Client: My target is a GrpB family protein: MSIGLQRGRVLLASYSTKWPKAYEQERLRLLNVAGDVITRIEHIGSTSVPGIQAKPIIDIGLEVDSLEALETLAKRLPPDVYQYFGERDISGDFFFTKGSQECRTHYIHVSLVESDRLERYLIFRNALRHDSLLARQYDQLKQRLVLEFPNDRKTYSKQKGEWIEEVIRTQRPR

My starting design is a 77-residue minibinder: MTADEIRAFLKKMDPDGEANAVKQILEILDEYEKTGKFDVDEAAVPAEQGFEYPGDYDPDADKLEELIFKLYEESKQ

This is the structural model for those sequences.
């Protein structure tokens, strides 16, 4: 099975060339339903980075101009196909899922253009895409920080965030 | 007990108790222990979205999701 994972199951799969195709199929569906309110749509997350392992669930970054456009998007997505959970712990990330309890297939991260959130996801994605050693270093960093700060997620998150910010900073022009 | 494992894991993830997602999961666990009803759909969302950087894999999010669904399976017994 090229994409899909039961909720609660932990499985890392080897990169599959079917993952970009699954992204493109969903991109076309989302554009068909709500293309007039979508300003940008991109394949993000670990399934968008060749050569690394990922859960076989496609992460999609989607950008809209306004909260009004977000509301329109949420109303157009069929509720028996997509589940809308709103904004959670990631500020400016409005979260939808696609797929059943038995087979989750897509995570959709919607942000406003003004938030710059999708652009930052893309800069980081592109850095990992173009440097497989960097992608491995990020995974190793996460594992090392969990071991070094097993009871201090605040320090874990701060150091992980600083590492990500440094990557983004070095990738931006000038 | 699995609920205790989840609480311990959340304490490691957010020792100061500042994250909204962690507070929400703790409330869901408290409600489950009082009523016997476990809202797995809402409890798993923070792990599915990811905590700080969605669109990237995260071993902490994966482990949390596994524990939440382990509790869900137990709650159906």
């Amino acid at each position: 099975m090229s994409i899909g994972l039961q909720r609660g199951r932990v499985l890392l799969a080897s990169y599959s060339t079917k993952w970009p195709k699954a992204y493109e199929q969903e991109r076309l569906r989302l554009l068909n339903v709500a293309g007039d309110v979508i300003t940008r749509i991109e394949h993000i997350g670990s399934t968008s980075v060749p050569g690394i392992q990922a859960k076989p669930i496609i992460d999609i970054g989607l950008e809209v101009d306004s909260l009004e456009a977000l509301e329109t998007l949420a109303k157009r997505l069929p509720p028996d196909v997509y589940q809308y959970f709103g904004e959670r712990d990631i500020s400016g990330d409005f979260f939808f899922t696609k797929g059943s309890q038995e087979c989750r297939t897509h995570y959709i991260h919607v942000s406003l253009v003004e938030s710059d959130r999708l652009e930052r996801y893309l800069i980081f994605r592109n850095a990992l895409r173009h440097d497989s050693l960097l992608a491995r270093q990020y995974d190793q960093l996460k594992q090392r920080l969990v071991l070094e700060f097993p009871n201090d997620r605040k320090t874990y998150s701060k150091q992980k965030g600083e590492w990500i910010e440094e990557v983004i900073r070095t990738q931006r022009p000038r | 007990m699995t609920a205790d494992e989840i609480r311990a894991f959340l304490k490691k993830m957010d020792p100061d108790g500042e994250a909204n997602a962690v507070k929400q999961i703790l409330e869901i666990l408290d409600e489950y222990e009082k009523t016997g009803k476990f809202d797995v759909d809402e409890a798993a969302v923070p792990a599915e979205q990811g905590f700080e950087y969605p669109g990237d894999y995260d071993p902490d999010a994966d482990k949390l999701e596994e524990l939440i669904f382990k509790l869900y399976e137990e709650s159906k017994q």

How does it sit?

Consultant: Every structure and binding verdict here is predicted, not measured. The binder's third helix lies against target F85, R88 and F95. The following loop reaches target S46, Y121 and Y138, while its acidic side chains pair with target R153 and K160. The first and fourth helices add flanking contacts. This design is our incumbent, the best so far, on which each mutant is built.

Client: How would you characterise the impact of E to R at position 52 and Y to P at position 57 on the bound state?

Consultant: The bound state is predicted to be destabilised, so the incumbent stays. In the binder's loop, E52 forms salt bridges with target R153 and K160, and the Y57 backbone hydrogen-bonds to target K142. The mutant cannot be placed reliably. Reversing the charge may cost those bridges, but neither edit is tested alone.

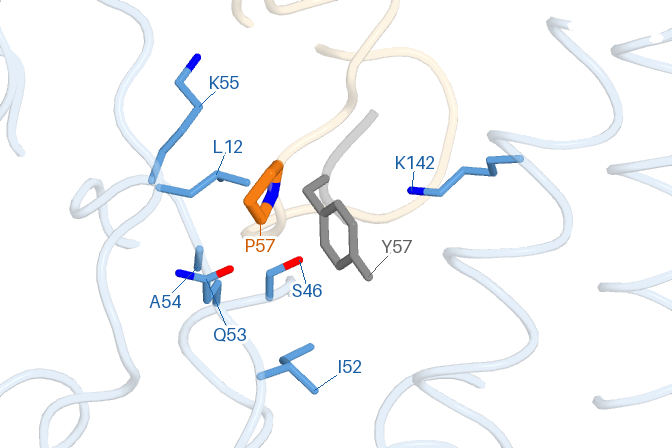
Y to P at position 57 is overlaid on the incumbent's pose near target L12 and K142, with the old side chain gray, the new orange and target residues blue. In every panel, a dashed line is a polar contact in that particular model; a bond that most other predictions lack is treated as absent in the text.

Client: What happens to binding with Q to R at position 24 and E to W at position 48?

Consultant: It likely drops sharply, and neither edit is kept. Binder Q24 only grazes target R88, but E48, in the third helix, pairs with target R7 and R104. Bulky, neutral tryptophan cannot replace those salt bridges, though without a trustworthy pose the cause is uncertain.

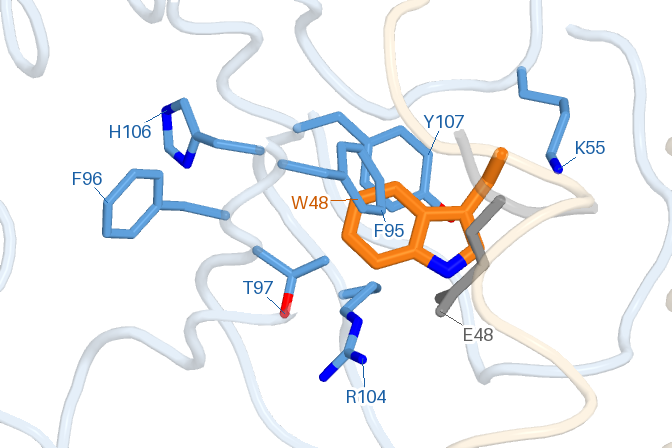
E to W at position 48 is overlaid on the incumbent's pose beside target F95, R104 and Y107.

Client: Would Q to E at position 24, E to S at position 42 and F to Y at position 51 disrupt binding?

Consultant: Yes, predicted binding is severely disrupted, and the incumbent stands. Serine cannot keep binder E42's salt bridge to target R88, while binder Q24 and F51 have little contact to lose. No dependable pose emerges to separate their effects.

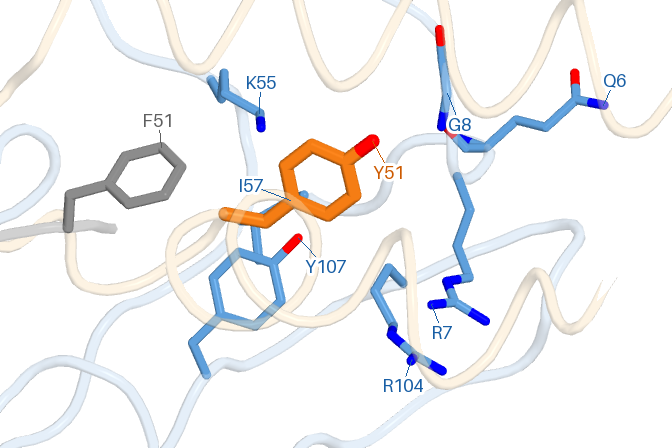
F to Y at position 51 is overlaid on the incumbent's pose with target R7, K55 and Y107.

Client: How do K to R at position 12, D to Y at position 56 and Y to P at position 57 affect the bound state?

Consultant: It is predicted to be stabilised, making this the incumbent. Binder Y56 trades aspartate's hydrogen bond to target Y138 for broad packing against target G45, S46, I52, F124, L128 and Y138, suggesting a largely hydrophobic pocket that suits a ring. Binder P57 keeps the backbone bond to target K142 and meets target L12, while binder R12 still touches target N151. The edits share the credit.

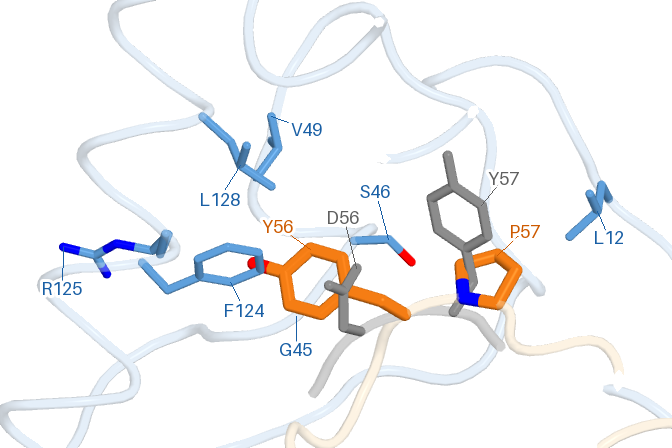
D to Y at position 56 and Y to P at position 57 appear with target L12, F124 and L128.

Client: What happens to binding with Q to T at position 49 and E to R at position 52?

Consultant: It likely goes up, and both edits carry forward. In the third helix, T49 exchanges glutamine's hydrogen bonds to target D93 for one to target R88. Binder R52 sits near the like-charged target K55, which explains no gain. However, binder E52 has already lost its salt bridges in the incumbent, so replacing it may cost less than before.

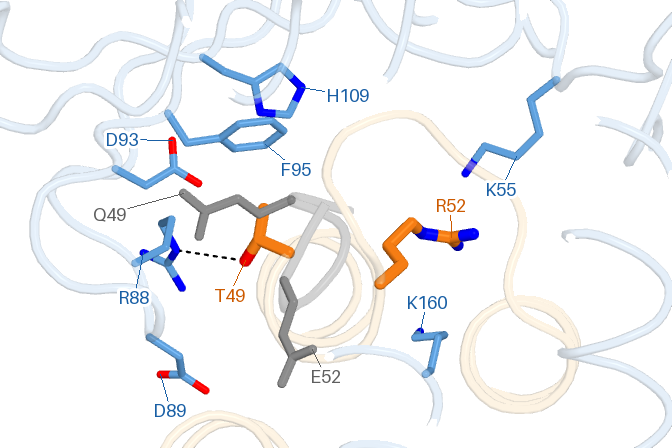
Q to T at position 49 and E to R at position 52 appear with target K55, R88 and F95.

Client: Would Q to Y at position 24, D to N at position 41, P to D at position 54 and F to V at position 69 disrupt binding?

Consultant: Yes, modelled binding suffers badly, and all are dropped. Binder D41 loses the charge that pairs with target R7 and R104, while an acid replaces binder P54 against target H109 and Y121. Either could hurt, as could shrinking binder F69 beside target R7, but the mutant's placement is unresolved.

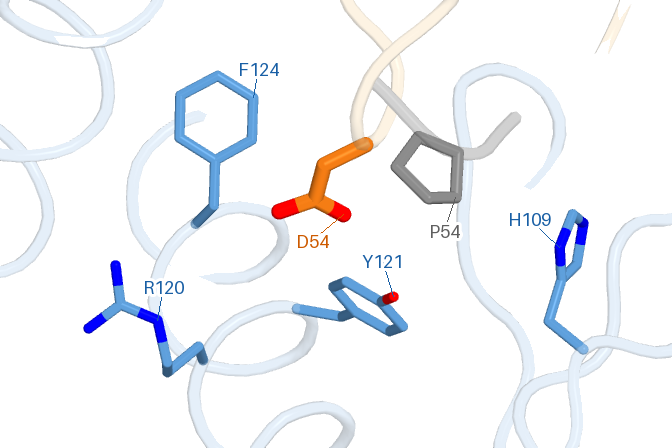
P to D at position 54 is overlaid on the incumbent's pose near target H109 and Y121.

Client: How would you characterise the bound state with N to P at position 20, Q to E at position 24, L to N at position 26 and A to V at position 47?

Consultant: It is predicted to be stabilised, and this mutant becomes the incumbent. In the second helix, E24 turns a hydrogen bond with target R88 into a salt bridge, and P20 settles against target D89, which asparagine only brushes. Both plausibly help, although E24 also appears in an earlier losing mutant. Binder N26 and V47 come along without lasting target contact.

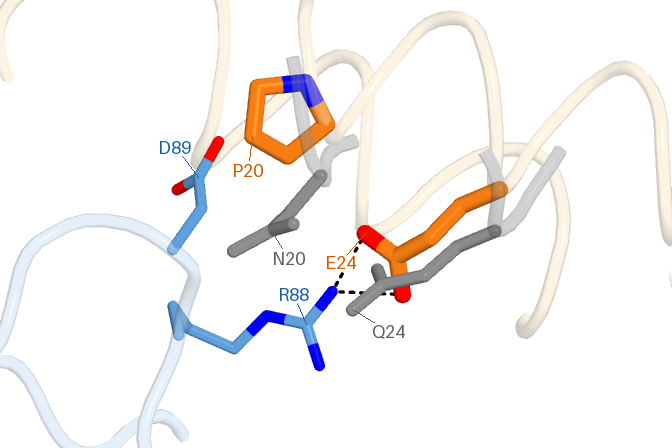
Q to E at position 24 and N to P at position 20 appear with target R88 and D89.

Client: What happens to binding with M to N at position 13, D to T at position 58 and D to Y at position 60?

Consultant: It likely falls steeply, so the incumbent holds. All three original binder residues engage target R153, both aspartates through salt bridges, and D58 also pairs with target K160. The mutant has no convincing pose, perhaps because this basic patch loses its acidic partners.

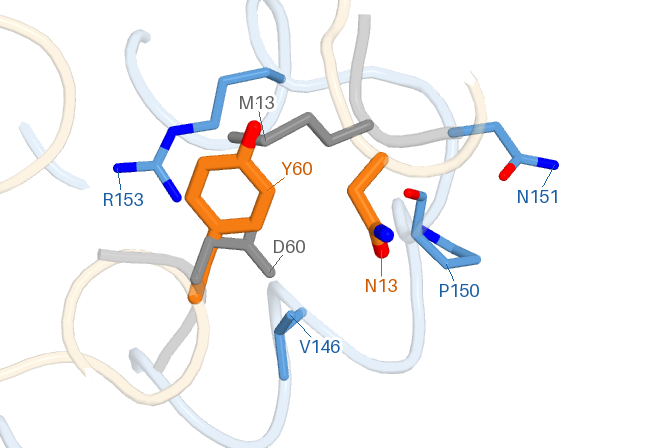
M to N at position 13 and D to Y at position 60 are overlaid on the incumbent's pose near target R153.

Client: Would R to G at position 52 and E to N at position 65 disrupt binding?

Consultant: Yes, predicted binding is much weaker, and neither is kept. Binder G52 leaves target K55 and makes a backbone bond to target D89. In the fourth helix, N65 touches target G8 but lacks glutamate's salt bridge to target K55. That loss, or a floppier loop, may be responsible.

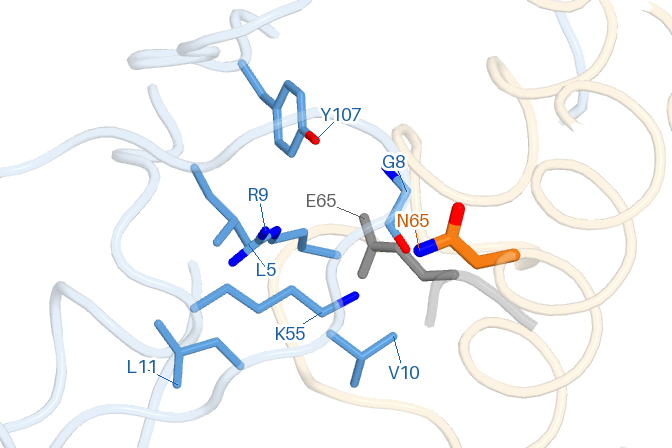
E to N at position 65 appears with target G8 and K55.

Client: How do E to D at position 18, A to S at position 19, E to N at position 42 and Y to D at position 56 affect the bound state?

Consultant: It is predicted to be greatly destabilised, so the incumbent remains. The pose shifts, and the shorter binder D18 loses the salt bridge to target K154. Binder D56 gains one to target K142 but gives up target F124 and L128, suggesting that polar contacts substitute poorly for the ring.

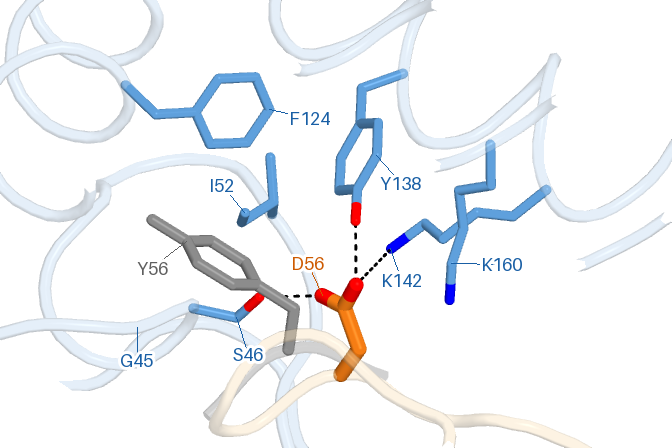
Y to D at position 56 appears with target F124, Y138 and K142.

Client: What happens to binding with E to I at position 48 and P to L at position 57?

Consultant: It likely goes far down, and both are discarded. Binder I48 still lies against target F95 and Y107 but cannot pair with target K55. Binder L57 preserves proline's contacts and also reaches that lysine. The cost may be lost charge or lost loop rigidity.

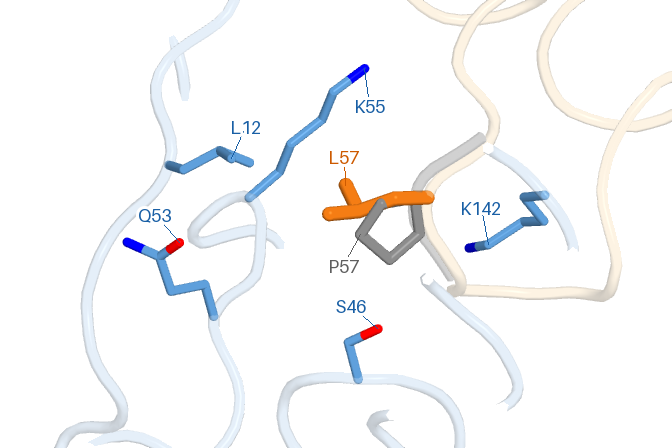
P to L at position 57 appears with target L12, K55 and K142.

Client: Would M to I at position 13, E to D at position 24, D to S at position 41 and Y to R at position 56 disrupt binding?

Consultant: Yes, heavy disruption is expected, and nothing carries forward. No reliable pose is available, but binder S41 cannot form aspartate's salt bridges with target R7 and R104. Binder R56 would also bring charge to the pocket lined by target F124 and L128.

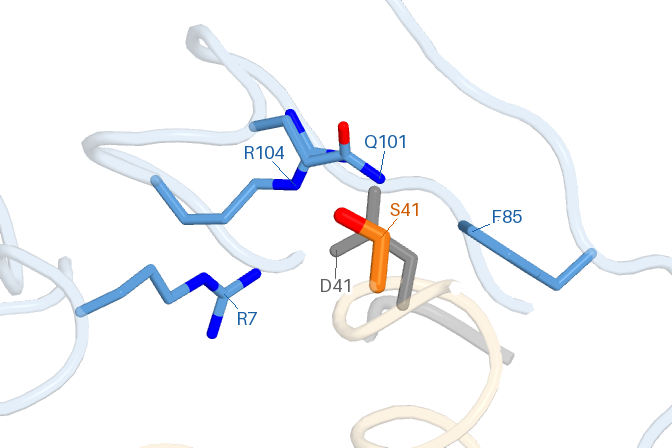
D to S at position 41 is overlaid on the incumbent's pose near target R7, F85 and R104.

Client: What is the impact of R to D at position 52 and Y to S at position 53 on the bound state?

Consultant: It is predicted to be strongly destabilised, leaving the incumbent in place. Binder D52 gains salt bridges to target R153 and K160, and binder S53 hydrogen-bonds to target Y138 and K160. Yet tyrosine's packing against target Y121, F124 and I164 disappears, which may outweigh those gains.

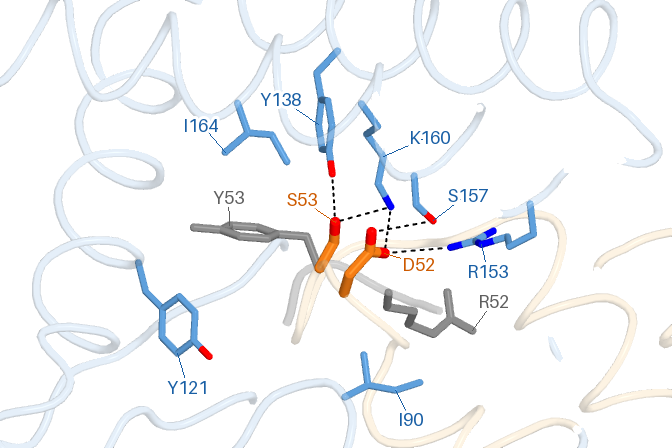
Y to S at position 53 and R to D at position 52 appear with target Y121, R153, K160 and I164.

Client: What happens to binding with P to V at position 15 and E to R at position 73?

Consultant: It likely goes down, so neither stays. Binder V15 loses proline's contact with target N151. Binder R73 removes a like-charge approach to target E102 but finds no steady partner, so any relief seems insufficient.

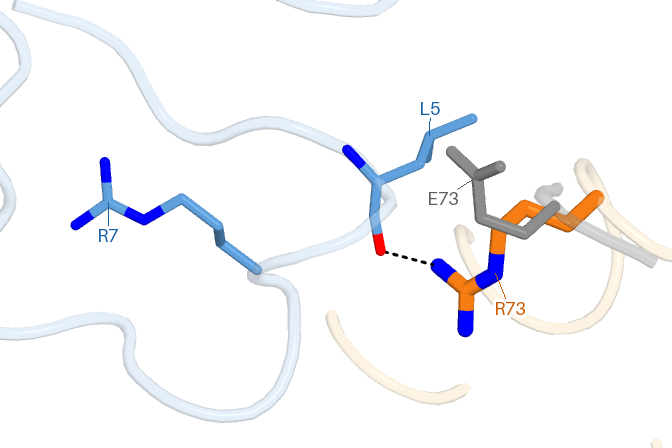
E to R at position 73 appears with target L5 and R7.

Client: Would R to Y at position 12, R to P at position 52, E to R at position 66 and F to L at position 69 disrupt binding?

Consultant: Yes, computed binding is far poorer, and the incumbent stays. Binder R12's hydrogen bond to the target P150 backbone is at risk, as is binder F69's fit against target R7 and G8. Proline might also distort the loop, but the mutant's pose is too uncertain to tell.

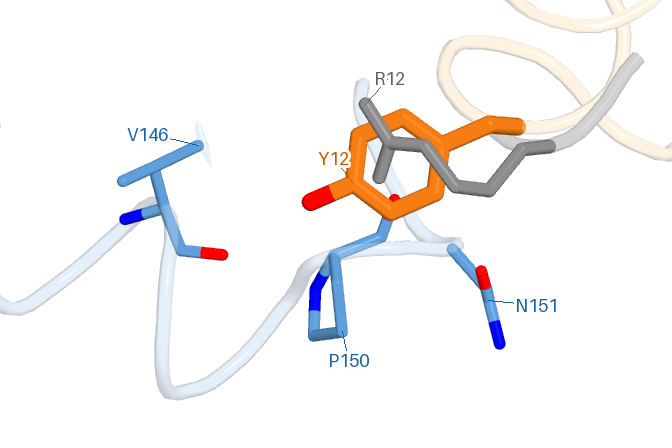
R to Y at position 12 is overlaid on the incumbent's pose near target P150 and N151.

Client: How would you characterise the bound state with R to K at position 12, P to A at position 20 and P to I at position 57?

Consultant: It is predicted to be severely destabilised, so these are dropped. The original binder residues touch target P150, D89 and L12 respectively, and the mutant finds no clear placement. Removing both prolines may loosen a backbone already shaped for the site.

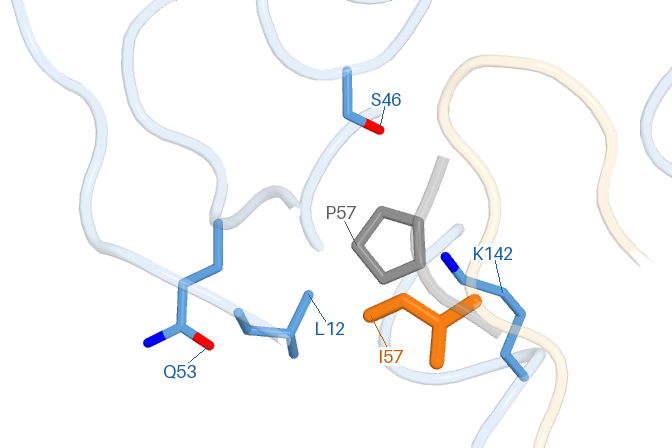
P to I at position 57 appears with target L12 and K142.

Client: What happens to binding with R to L at position 52 and D to H at position 62?

Consultant: It likely plunges, and the incumbent holds. Binder R52 rests against target K55, binder D62 has no steady partner, and the mutant cannot be positioned with confidence. The contacts do not explain so large a loss.

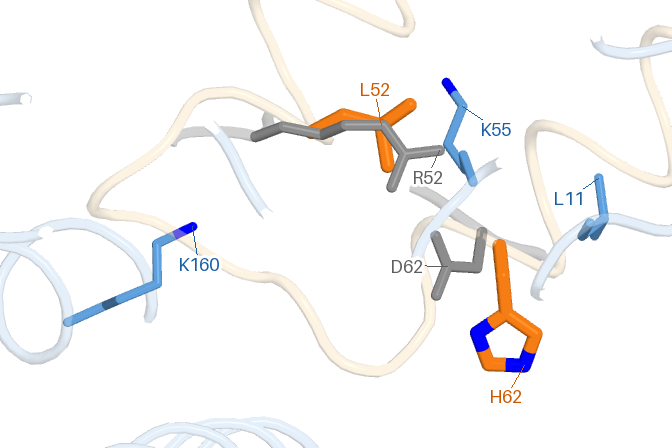
D to H at position 62 and R to L at position 52 are overlaid on the incumbent's pose with target L11, K55 and K160.

Client: Would E to G at position 24 and G to Q at position 55 disrupt binding?

Consultant: Yes, predicted binding is badly disrupted, and neither is adopted. Glycine forfeits binder E24's salt bridge to target R88. Binder G55 bonds backbone to backbone with target S46, where a side chain may not fit, though no credible pose confirms this.

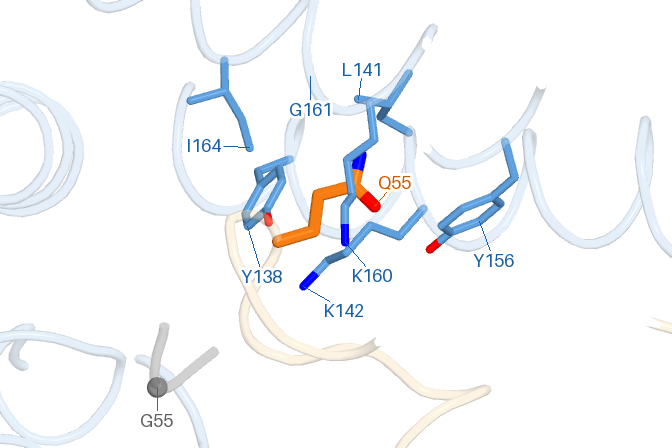
G to Q at position 55 is overlaid on the incumbent's pose near target Y138, K142 and K160.

Client: Which design comes out best?

Consultant: The incumbent, with a confidently modelled interface and far better predicted binding than the start: MTADEIRAFLKRMDPDGEAPAVKEINEILDEYEKTGKFDVDEAAVPVETGFRYPGYPDPDADKLEELIFKLYEESKQ

It carries the new residues R12, P20, E24, N26, V47, T49, R52, Y56 and P57.

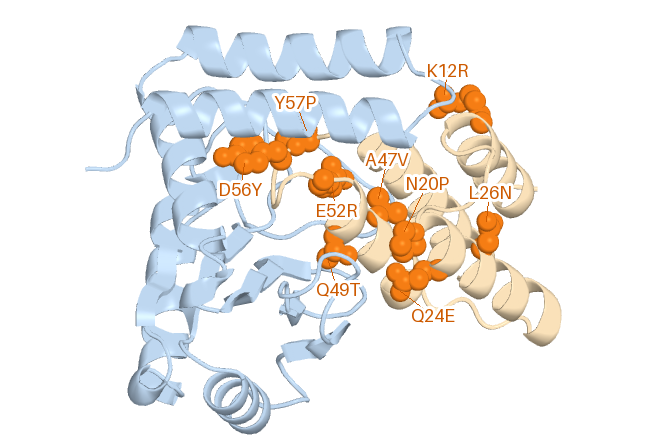
The final complex shows the target in pale blue and the binder in pale orange, with side chains that differ from the start as orange spheres.

Client: What does this target want from a binder?

Consultant: The predictions favour a central loop with aromatic rings at positions 53 and 56 against the hydrophobic surface around target F124, glycine at 55 beside target S46, and prolines at 54 and 57. Around it, they favour binder acids facing target bases: E18 with K154, E24 with R88, D41 with R7 and R104, E48 and E65 with K55, and D58 and D60 with R153. Binder V45 and T49 cover target F95, and binder F69 lies against target R7.

They disfavour stripping those acids, replacing the loop's glycine or prolines, and trading its rings for polar side chains, even when new salt bridges form. Because every mutant combines edits, each single-position preference remains an inference.